The binder covers a mostly helical surface of the target, a Streptomyces protein containing an RNA polymerase sigma factor 70 region 4 type 2 domain. That surface mixes exposed hydrophobic side chains with several arginines.

Target sequence: MRNESRYIQYARARSLAPGAARGVVDSVLRALVDDWPRIIMSDRPASEAWRILTRRVAAARNSPPFRDDRGTDAVHRALEGQEADVFLLRYRMSLSLEETADLMGLEVPAVTVALRKGMSDLLDPQ

Starting design, a 94-residue minibinder: NNKGKPKLSKKERERAIKILMKALRILLKRYENGDGDKGLEKIAEKLEKIANKLSDEVQERMEKVVEDAKENGFIPIEVLMEAISVALVDLLEQ

The predicted pose of the binder on its target:
């Protein structure tokens, strides 16, 4: 399944060990199946799935809570939120703009805006 | 490949980050203003000089920028901003 493979790649890019990445993605896929009626009826099912993935990957990094932000990849140390995820997908996973948008449940223009904001945030880290 | 291997001293890394950030700031402003792709040769030249000390991916992206500039007579500003962003993320990992 294409999304499963990309979910695993994302978890690995977020610095999870291979077994942890696989375990987190399995739990995400189970949660999607369990909540499928709500997810498919939402305005953006891919965005709902993406949010579940990112929350569980963040939770699976060693011991929550993440008090120092030190136990994550360099992209998420330099950037936050949606901008960091777009950078990771585009530049660590080499996904196209369209592939990134599809995976995150965004429109391509929103991905482009997030990239430009992330570039601006790199220049002014606050 | 050169992934993960340091090519720069600590001071060279700090200088490269400053150069890349300055270039990105100029490019982002031009992009937002719609100023077009002409007149970016100085920025591309500065980046080319440090590109061989960076990752293979950044070198490939810079080669594409130079190649496109030769074919089209202008520098593709989006491709250049992307190359700089990849380089900055790489340097921040070090």
């Amino acid at each position: 399944m294409r999304n499963e493979s990309r979910y695993i790649q994302y978890a690995r890019a977020r610095s999870l060990a291979p077994g942890a990445a696989r375990g987190v993605v399995d739990s995400v896929l189970r949660a999607l199946v369990d909540d499928w009626p709500r997810i498919i009826m939402s305005d953006r099912p891919a965005s709902e799935a993406w949010r579940i993935l990112t929350r569980r990957v963040a939770a699976a990094r060693n011991s929550p809570p993440f008090r120092d932000d030190r136990g994550t990849d360099a992209v998420h140390r330099a950037l936050e939120g949606q901008e960091a995820d777009v950078f990771l997908l585009r530049y660590r996973m080499s996904l196209s703009l369209e592939e990134t948008a599809d995976l995150m449940g965004l429109e391509v223009p929103a991905v482009t805006v997030a990239l430009r904001k992330g570039m601006s945030d790199l220049l002014d880290p606050q | 490949n050169n992934k993960g291997k340091p090519k720069l001293s600590k001071k060279e890394r700090e200088r490269a980050i400053k150069i890349l950030m300055k270039a990105l700031r100029i490019l982002l402003k031009r992009y937002e203003n719609g100023d077009g792709d002409k007149g970016l040769e100085k920025i591309a030249e500065k980046l080319e000089k440090i590109a061989n000390k960076l990752s293979d991916e950044v070198q490939e992206r810079m080669e594409k920028v130079v190649e496109d500039a030769k074919e089209n007579g202008f520098i593709p500003i989006e491709v250049l901003m992307e190359a700089i962003s990849v380089a900055l993320v790489d340097l921040l990992e070090q």

Binder helix 1 lies against target R116, M119 and L123, while helix 4 runs across target F87, R90, Y91 and R92 toward A74 and V75. All structures and effects here are computed by structure prediction, not measured. Each round edits the parent sequence, meaning the best design so far. Edited positions always belong to the binder.

## Round 1: E93D

E93, near the end of helix 4, touches target A74 and forms a salt bridge with target R92. With aspartate here, predicted binding is improved, and E93D enters the parent sequence. D93 still touches A74 but pairs with target R77 instead. The shorter side chain may place its charge better for that arginine.

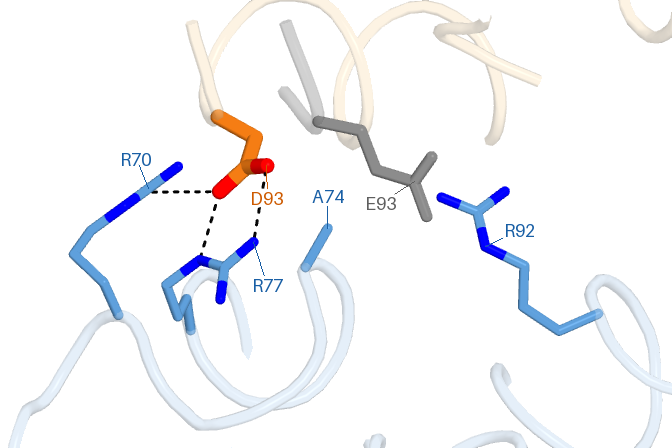
E93D with target R70, A74, R77 and R92, showing the old side chain in gray, the new one in orange and target residues in blue. Here and below, any dashes link polar atoms that lie close in one sampled model; some don't hold up in repeat predictions, and the text doesn't count them.

## Round 2: K46Q

K46 sits in helix 2 and has no consistent contact with the target. The edit is predicted to be neutral and is not kept. Q46 makes no lasting contact either, which probably explains why removing the charge matters so little.

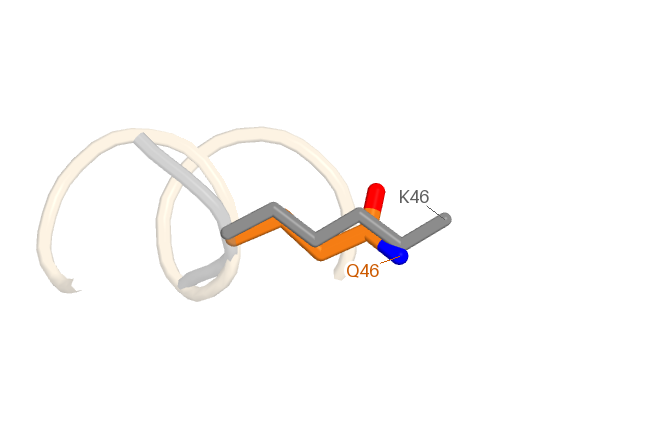
K46Q, with no target residue near enough to draw.

## Round 3: R25H/L28I/E82L

In helix 1, R25 rests against target L123 and L28 against target M119. In helix 4, E82 touches target Y91 and makes a salt bridge with target R90. Predicted affinity decreases sharply. The complex can no longer be modelled with confidence, so there are no new contacts to interpret. Losing the salt bridge or reshaping helix 1's contact face could each be responsible.

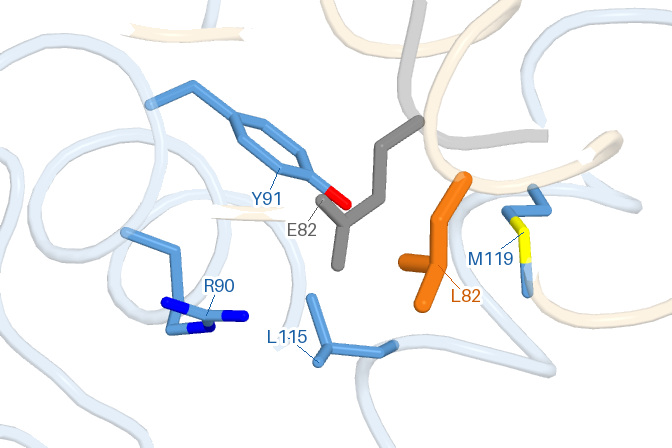
E82L with target R90, Y91, L115 and M119.

## Round 4: N1A

N1 is the binder's first residue, in a loop with no stable target contact. Predicted binding is unchanged, so the parent sequence stays. Alanine also remains clear of the interface, as might be expected at a loose terminus.

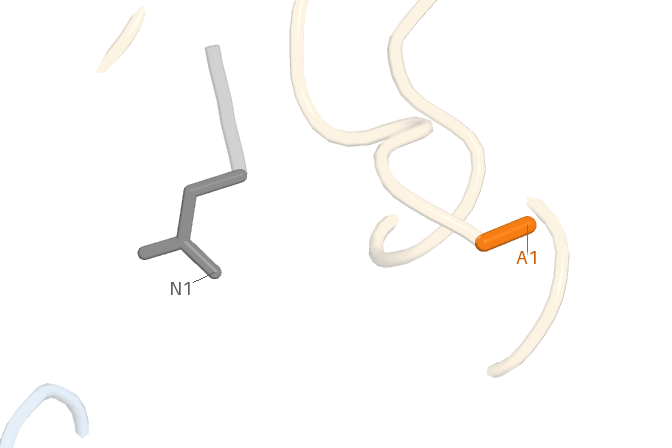
N1A, with the old binder laid onto the new pose and no target residue within drawing range.

## Round 5: S85A

S85, in helix 4, sits against target F87 and M119 in the current parent sequence. The modelled interaction gets weaker, and serine stays. A85 touches the same residues, so the contacts do not explain the loss. The hydroxyl may contribute to the local fit, though no hydrogen bond to the target is seen.

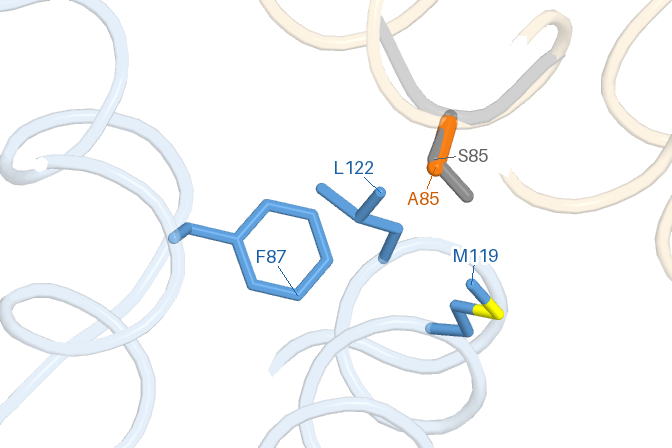
S85A with target F87, M119 and L122.

## Round 6: L28Y

L28 makes a hydrophobic contact from helix 1 to target M119. Tyrosine here is predicted to be strongly deleterious. Y28 still reaches M119, but binder Y31 loses target R116, M81 loses M119, and E82 no longer lies against Y91. New contacts from binder E57, S85 and D93 do not compensate. The larger ring probably shifts the binder out of its seat.

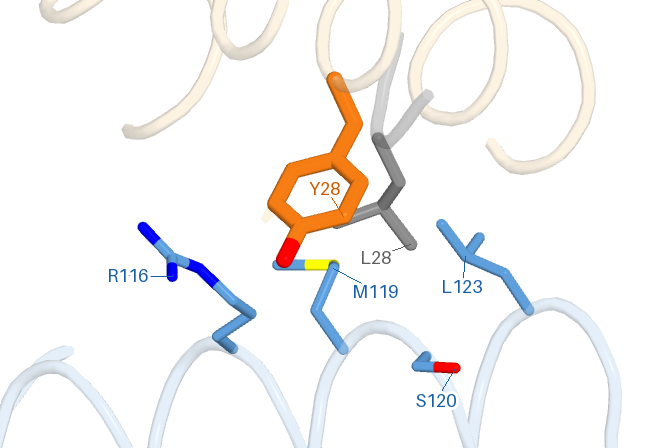
L28Y with target R116, M119, S120 and L123.

## Round 7: N1W/M81W

N1 has no regular partner, whereas M81 in helix 4 contacts target R116 and M119. The result is a large predicted loss, and no reliable binding pose emerges. A rigid indole crowding the space of a flexible methionine is the likelier cause, although neither tryptophan is tested alone.

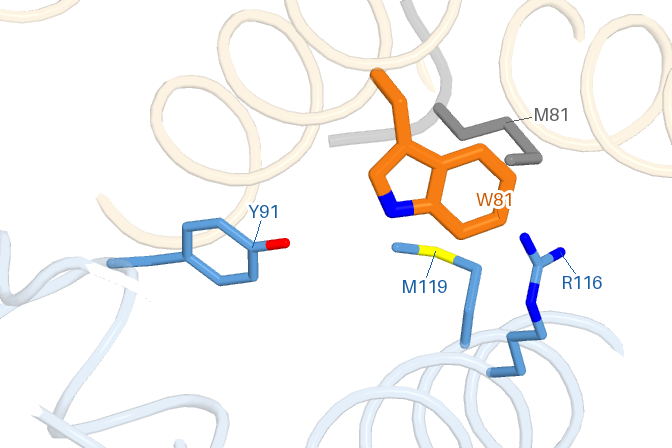
M81W with target Y91, R116 and M119.

## Round 8: Y31V/D93Y

Y31 in helix 1 leans on target R116, and D93 touches target A74 while pairing with R77. Predicted affinity increases, and both edits are carried forward. V31 only grazes R116. Y93 contacts target A74, V75 and R92 and hydrogen bonds to the backbone of A13. Further hydrogen bonds appear from binder R25 to the L123 backbone, E57 to S94, and E82 to Y91. The tyrosine's reach is a plausible source of the gain, but this round does not separate the edits.

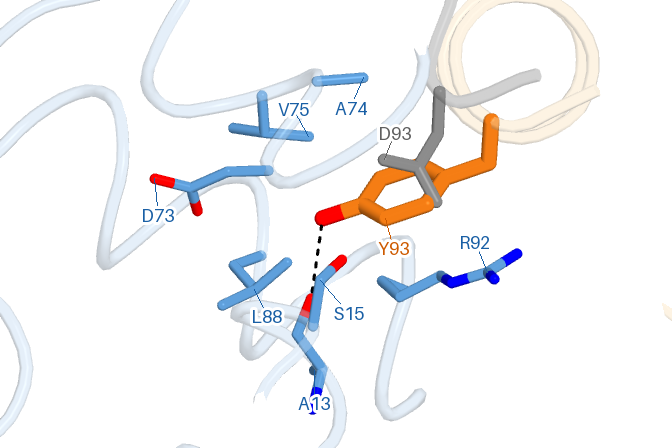
D93Y with target A13, S15, D73, A74, V75, L88 and R92, the old binder laid onto the new pose.

## Round 9: V31Y/K46Q/K70E

V31 has only marginal contact with target R116, and neither K46 nor helix 3's K70 has a steady partner. The modelled interaction gets stronger, so all three edits join the parent sequence. The restored Y31 lies against R116 again, while Q46 and E70 stay off the target. The ring may help, as may a more negative binder facing an arginine-rich surface. K46Q alone was neutral earlier, but the other two cannot be told apart.

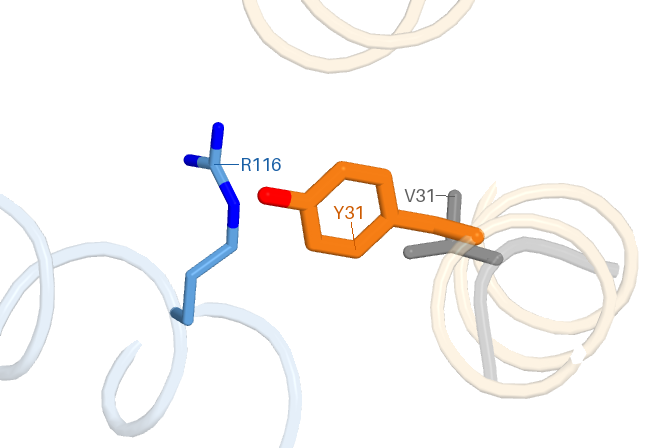
V31Y with target R116.

## Round 10: K49E/S85M

K49 in helix 2 makes no persistent contact, and S85 now nestles against target F87 and Y91. Predicted binding is reduced, and the pair is dropped. E49 remains unengaged, and M85 additionally reaches target M119. Other contacts appear, including a hydrogen bond from binder R61 to the R92 backbone, but those from E57 to S94 and E82 to Y91 disappear. Methionine may be too bulky here, though K49E could also contribute.

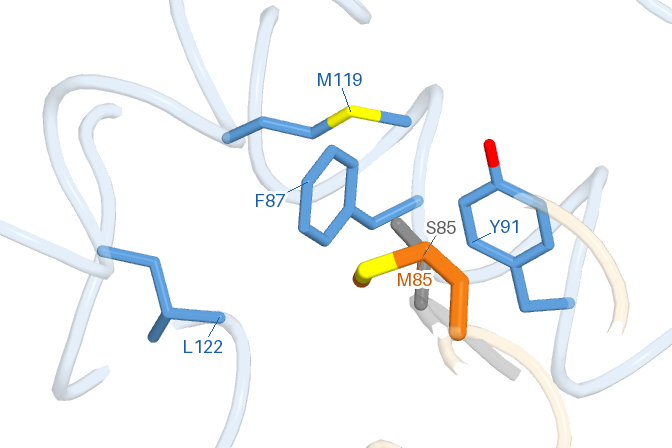
S85M with target F87, Y91, M119 and L122.

## Round 11: Y93E

Y93 hydrogen bonds to the backbone of target A13 and touches A74, V75 and R92. Returning to glutamate gives a large predicted loss, so tyrosine stays. E93 keeps only A74. Binder D90 gains a salt bridge with R92, but M21 loses target L122 and E82 loses its hydrogen bond to Y91. In this background, the ring seems to help hold the wider interface in position.

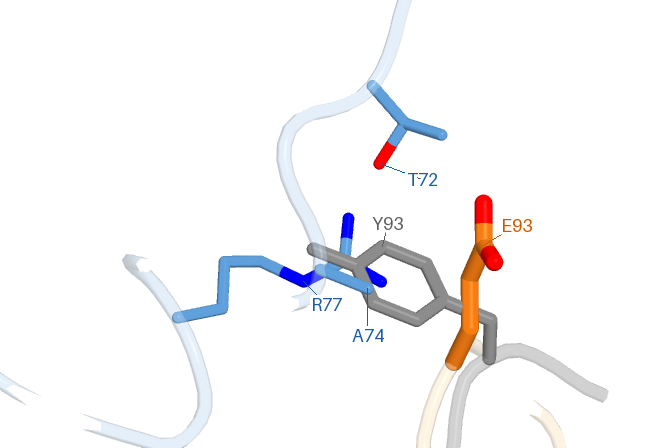
Y93E with target T72, A74 and R77, the old binder laid onto the new pose.

## Round 12: E57H/Y93N

E57 in helix 3 touches and hydrogen bonds to target S94, while Y93 spans target A13, A74, V75 and R92. The modelled interaction gets much weaker. H57 merely brushes R92 and S94, and N93 retains only R92. Both positions give up a hydrogen bond, and asparagine covers far less surface than tyrosine, so either edit could matter.

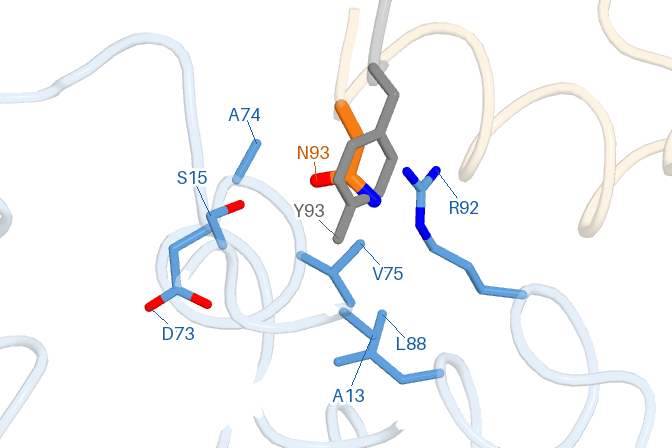
Y93N with target A13, S15, D73, A74, V75, L88 and R92.

## Round 13: M21W/E57M

M21 in helix 1 lies against target L122 and L123, and E57 hydrogen bonds to target S94. Together these edits are predicted to be strongly deleterious. W21 keeps only L123, and M57 leaves S94 for R92. Tryptophan may fit the leucine pair poorly, and methionine cannot replace the carboxylate's hydrogen bond, but their shares of the loss are unknown.

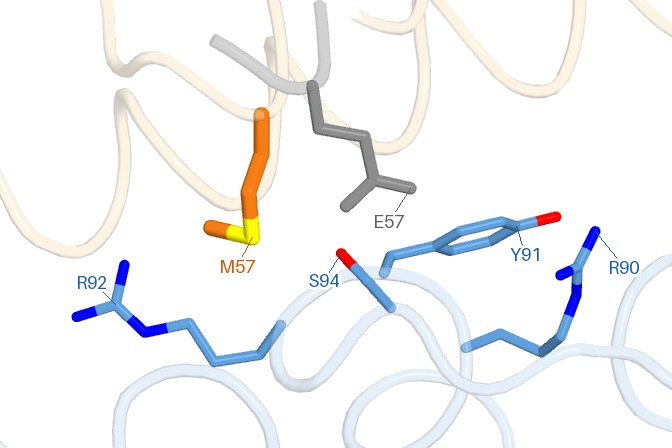
E57M with target R90, Y91, R92 and S94.

## Round 14: K18R

K18 is in helix 1 but does not consistently reach the target. Predicted affinity holds level, and the edit is left out. R18 finds no partner either, although binder L28 picks up target S120. Keeping the same charge outside the interface presumably changes little.

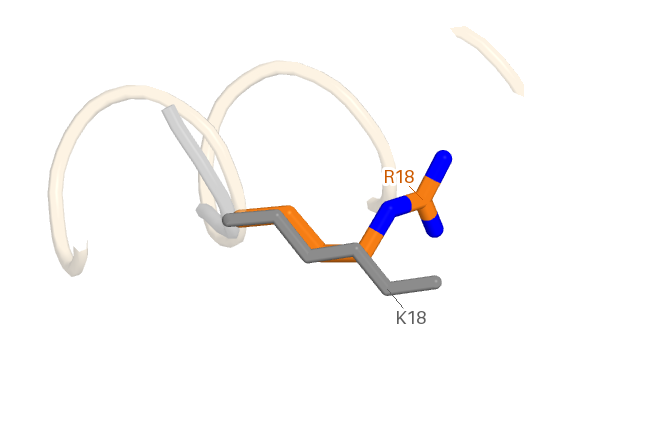
K18R, with no target residue close enough to show.

## Round 15: E78Q

E78 in helix 4 only skims target R116. Glutamine brings a predicted gain and becomes part of the parent sequence. Q78 is just as peripheral, so local contacts do not explain the result. Elsewhere, binder L28 gains target S120, and binder R61 meets S94 and moves its like-charge approach from target R90 to R92. The E57 hydrogen bond to S94 and the Y93 contact with V75 are lost. A small resettling of the binder may be responsible.

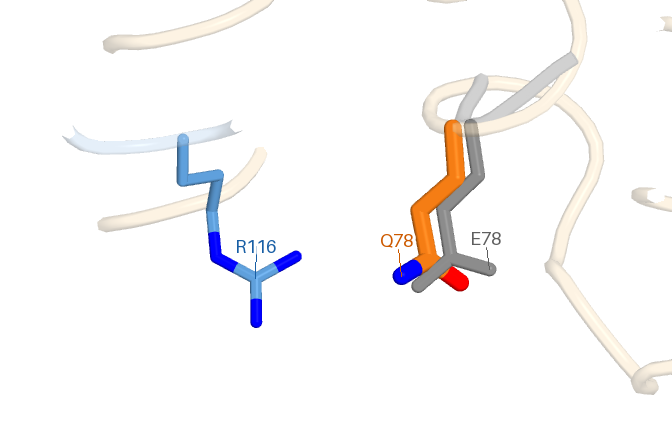
E78Q with target R116.

## Round 16: M21W/A69D

M21 contacts target L122 and L123, while A69 in helix 3 lies at the fringe of target R90. Predicted binding is greatly reduced, with no trustworthy pose to examine. This second loss involving W21 suggests the ring is too large, but it has never appeared alone, and aspartate could also destabilize helix 3.

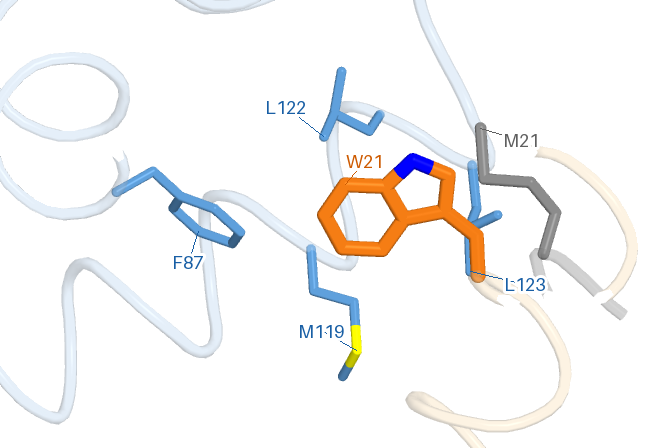
M21W with target F87, M119, L122 and L123.

## Round 17: M21R/L24A/D90T

M21 and L24 together cover target M119, L122 and L123, and D90 in helix 4 forms a salt bridge with target R92. Predicted affinity decreases steeply, and the binder has no dependable placement. Putting a charge against leucines, shrinking a hydrophobic side chain and removing an ion pair are all plausible causes.

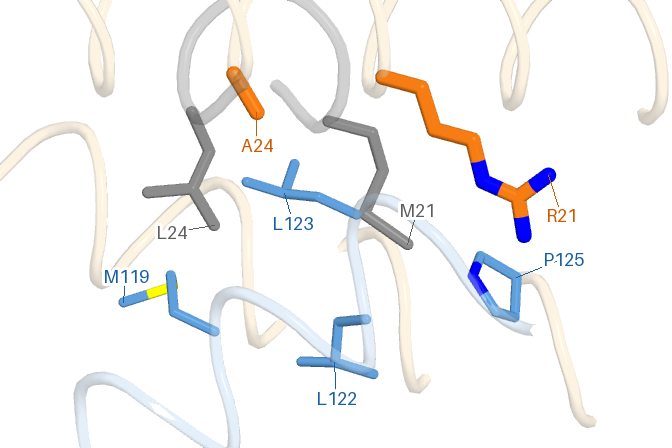
M21R/L24A with target M119, L122, L123 and P125.

## Round 18: Y93E

In the parent sequence that now carries Q78, Y93 touches target A74 and R92 and hydrogen bonds to the A13 backbone. This time the edit is predicted to be neutral, and tyrosine is retained. E93 contacts target D73 and A74 and hydrogen bonds to the A74 backbone, despite the like charge of D73. That alternative arrangement may offset the missing ring. Only E78Q separates this test from round 11, so tyrosine's predicted advantage depends on context.

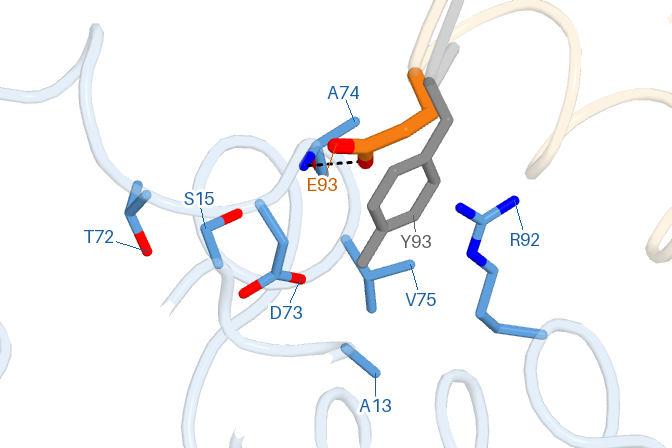
Y93E with target A13, S15, T72, D73, A74, V75 and R92.

## Round 19: Y31D/F74V

Y31 rests on target R116, and binder F74, in a loop, touches target L97. Predicted binding is essentially unchanged, so neither edit is adopted. D31 stays against R116 and adds a salt bridge, while V74 loses L97 and binder L28 loses S120. The ion pair may balance the lost packing, or both edits may matter little.

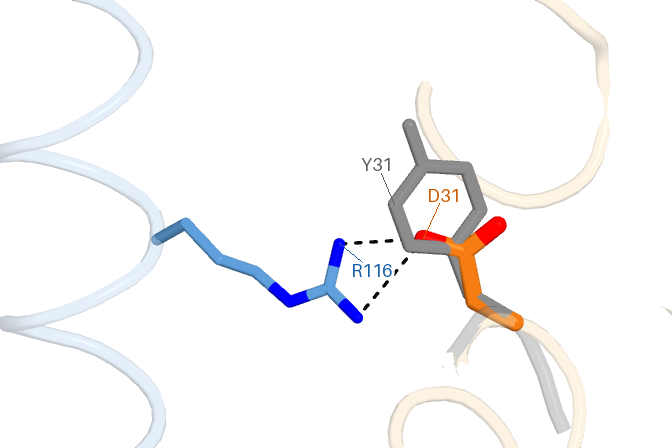
Y31D with target R116.

## What this target wants

The best design comes from round 15 and differs from the start by K46Q/K70E/E78Q/E93Y. Its predicted binding is greatly improved, and the interface is modelled with confidence.

Final sequence: NNKGKPKLSKKERERAIKILMKALRILLKRYENGDGDKGLEKIAEQLEKIANKLSDEVQERMEKVVEDAEENGFIPIQVLMEAISVALVDLLYQ

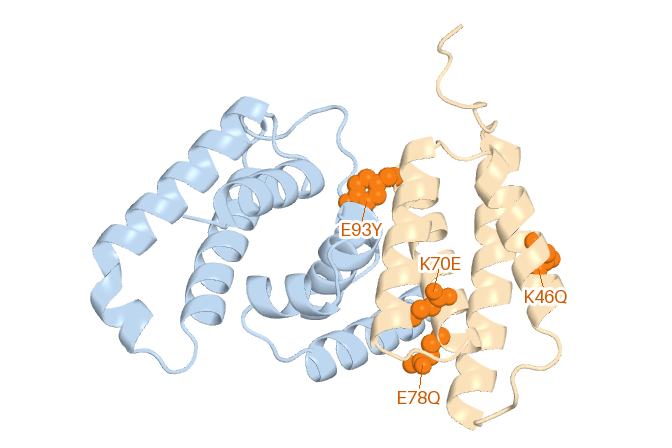
The whole final complex, with the target pale blue, the binder pale orange and side chains that differ from the start as orange spheres.

The predictions favor medium-sized hydrophobic side chains at binder M21, L24, L28 and M81, covering target M119, L122 and L123. Binder R25 borders this patch, bonding to the L123 backbone and pairing with target D124. Avoid bulky aromatics here: L28Y alone gives a large predicted loss, as does every combination with tryptophan at 21 or 81.

Along helix 4, the models favor serine at 85 against target F87 and Y91, with V86 and V89 continuing the packing. Binder E82 and D90 supply acids for target R90 and R92, and are worth keeping although each was only replaced alongside other edits. On helix 3, binder D68 also pairs with R90, and R61, K64 and V65 surround target S94, but these positions are untested.

The edges look more adaptable. Tyrosine is the favored choice at 93, reaching target A13, A74 and R92, though glutamate matches it once Q78 is present. Position 31 can meet target R116 with a ring or, apparently, an acid. Glutamine is predicted to be better than glutamate at 78 for reasons the contacts leave unclear, while the single edits at 1, 18 and 46, away from the interface, offer no predicted benefit.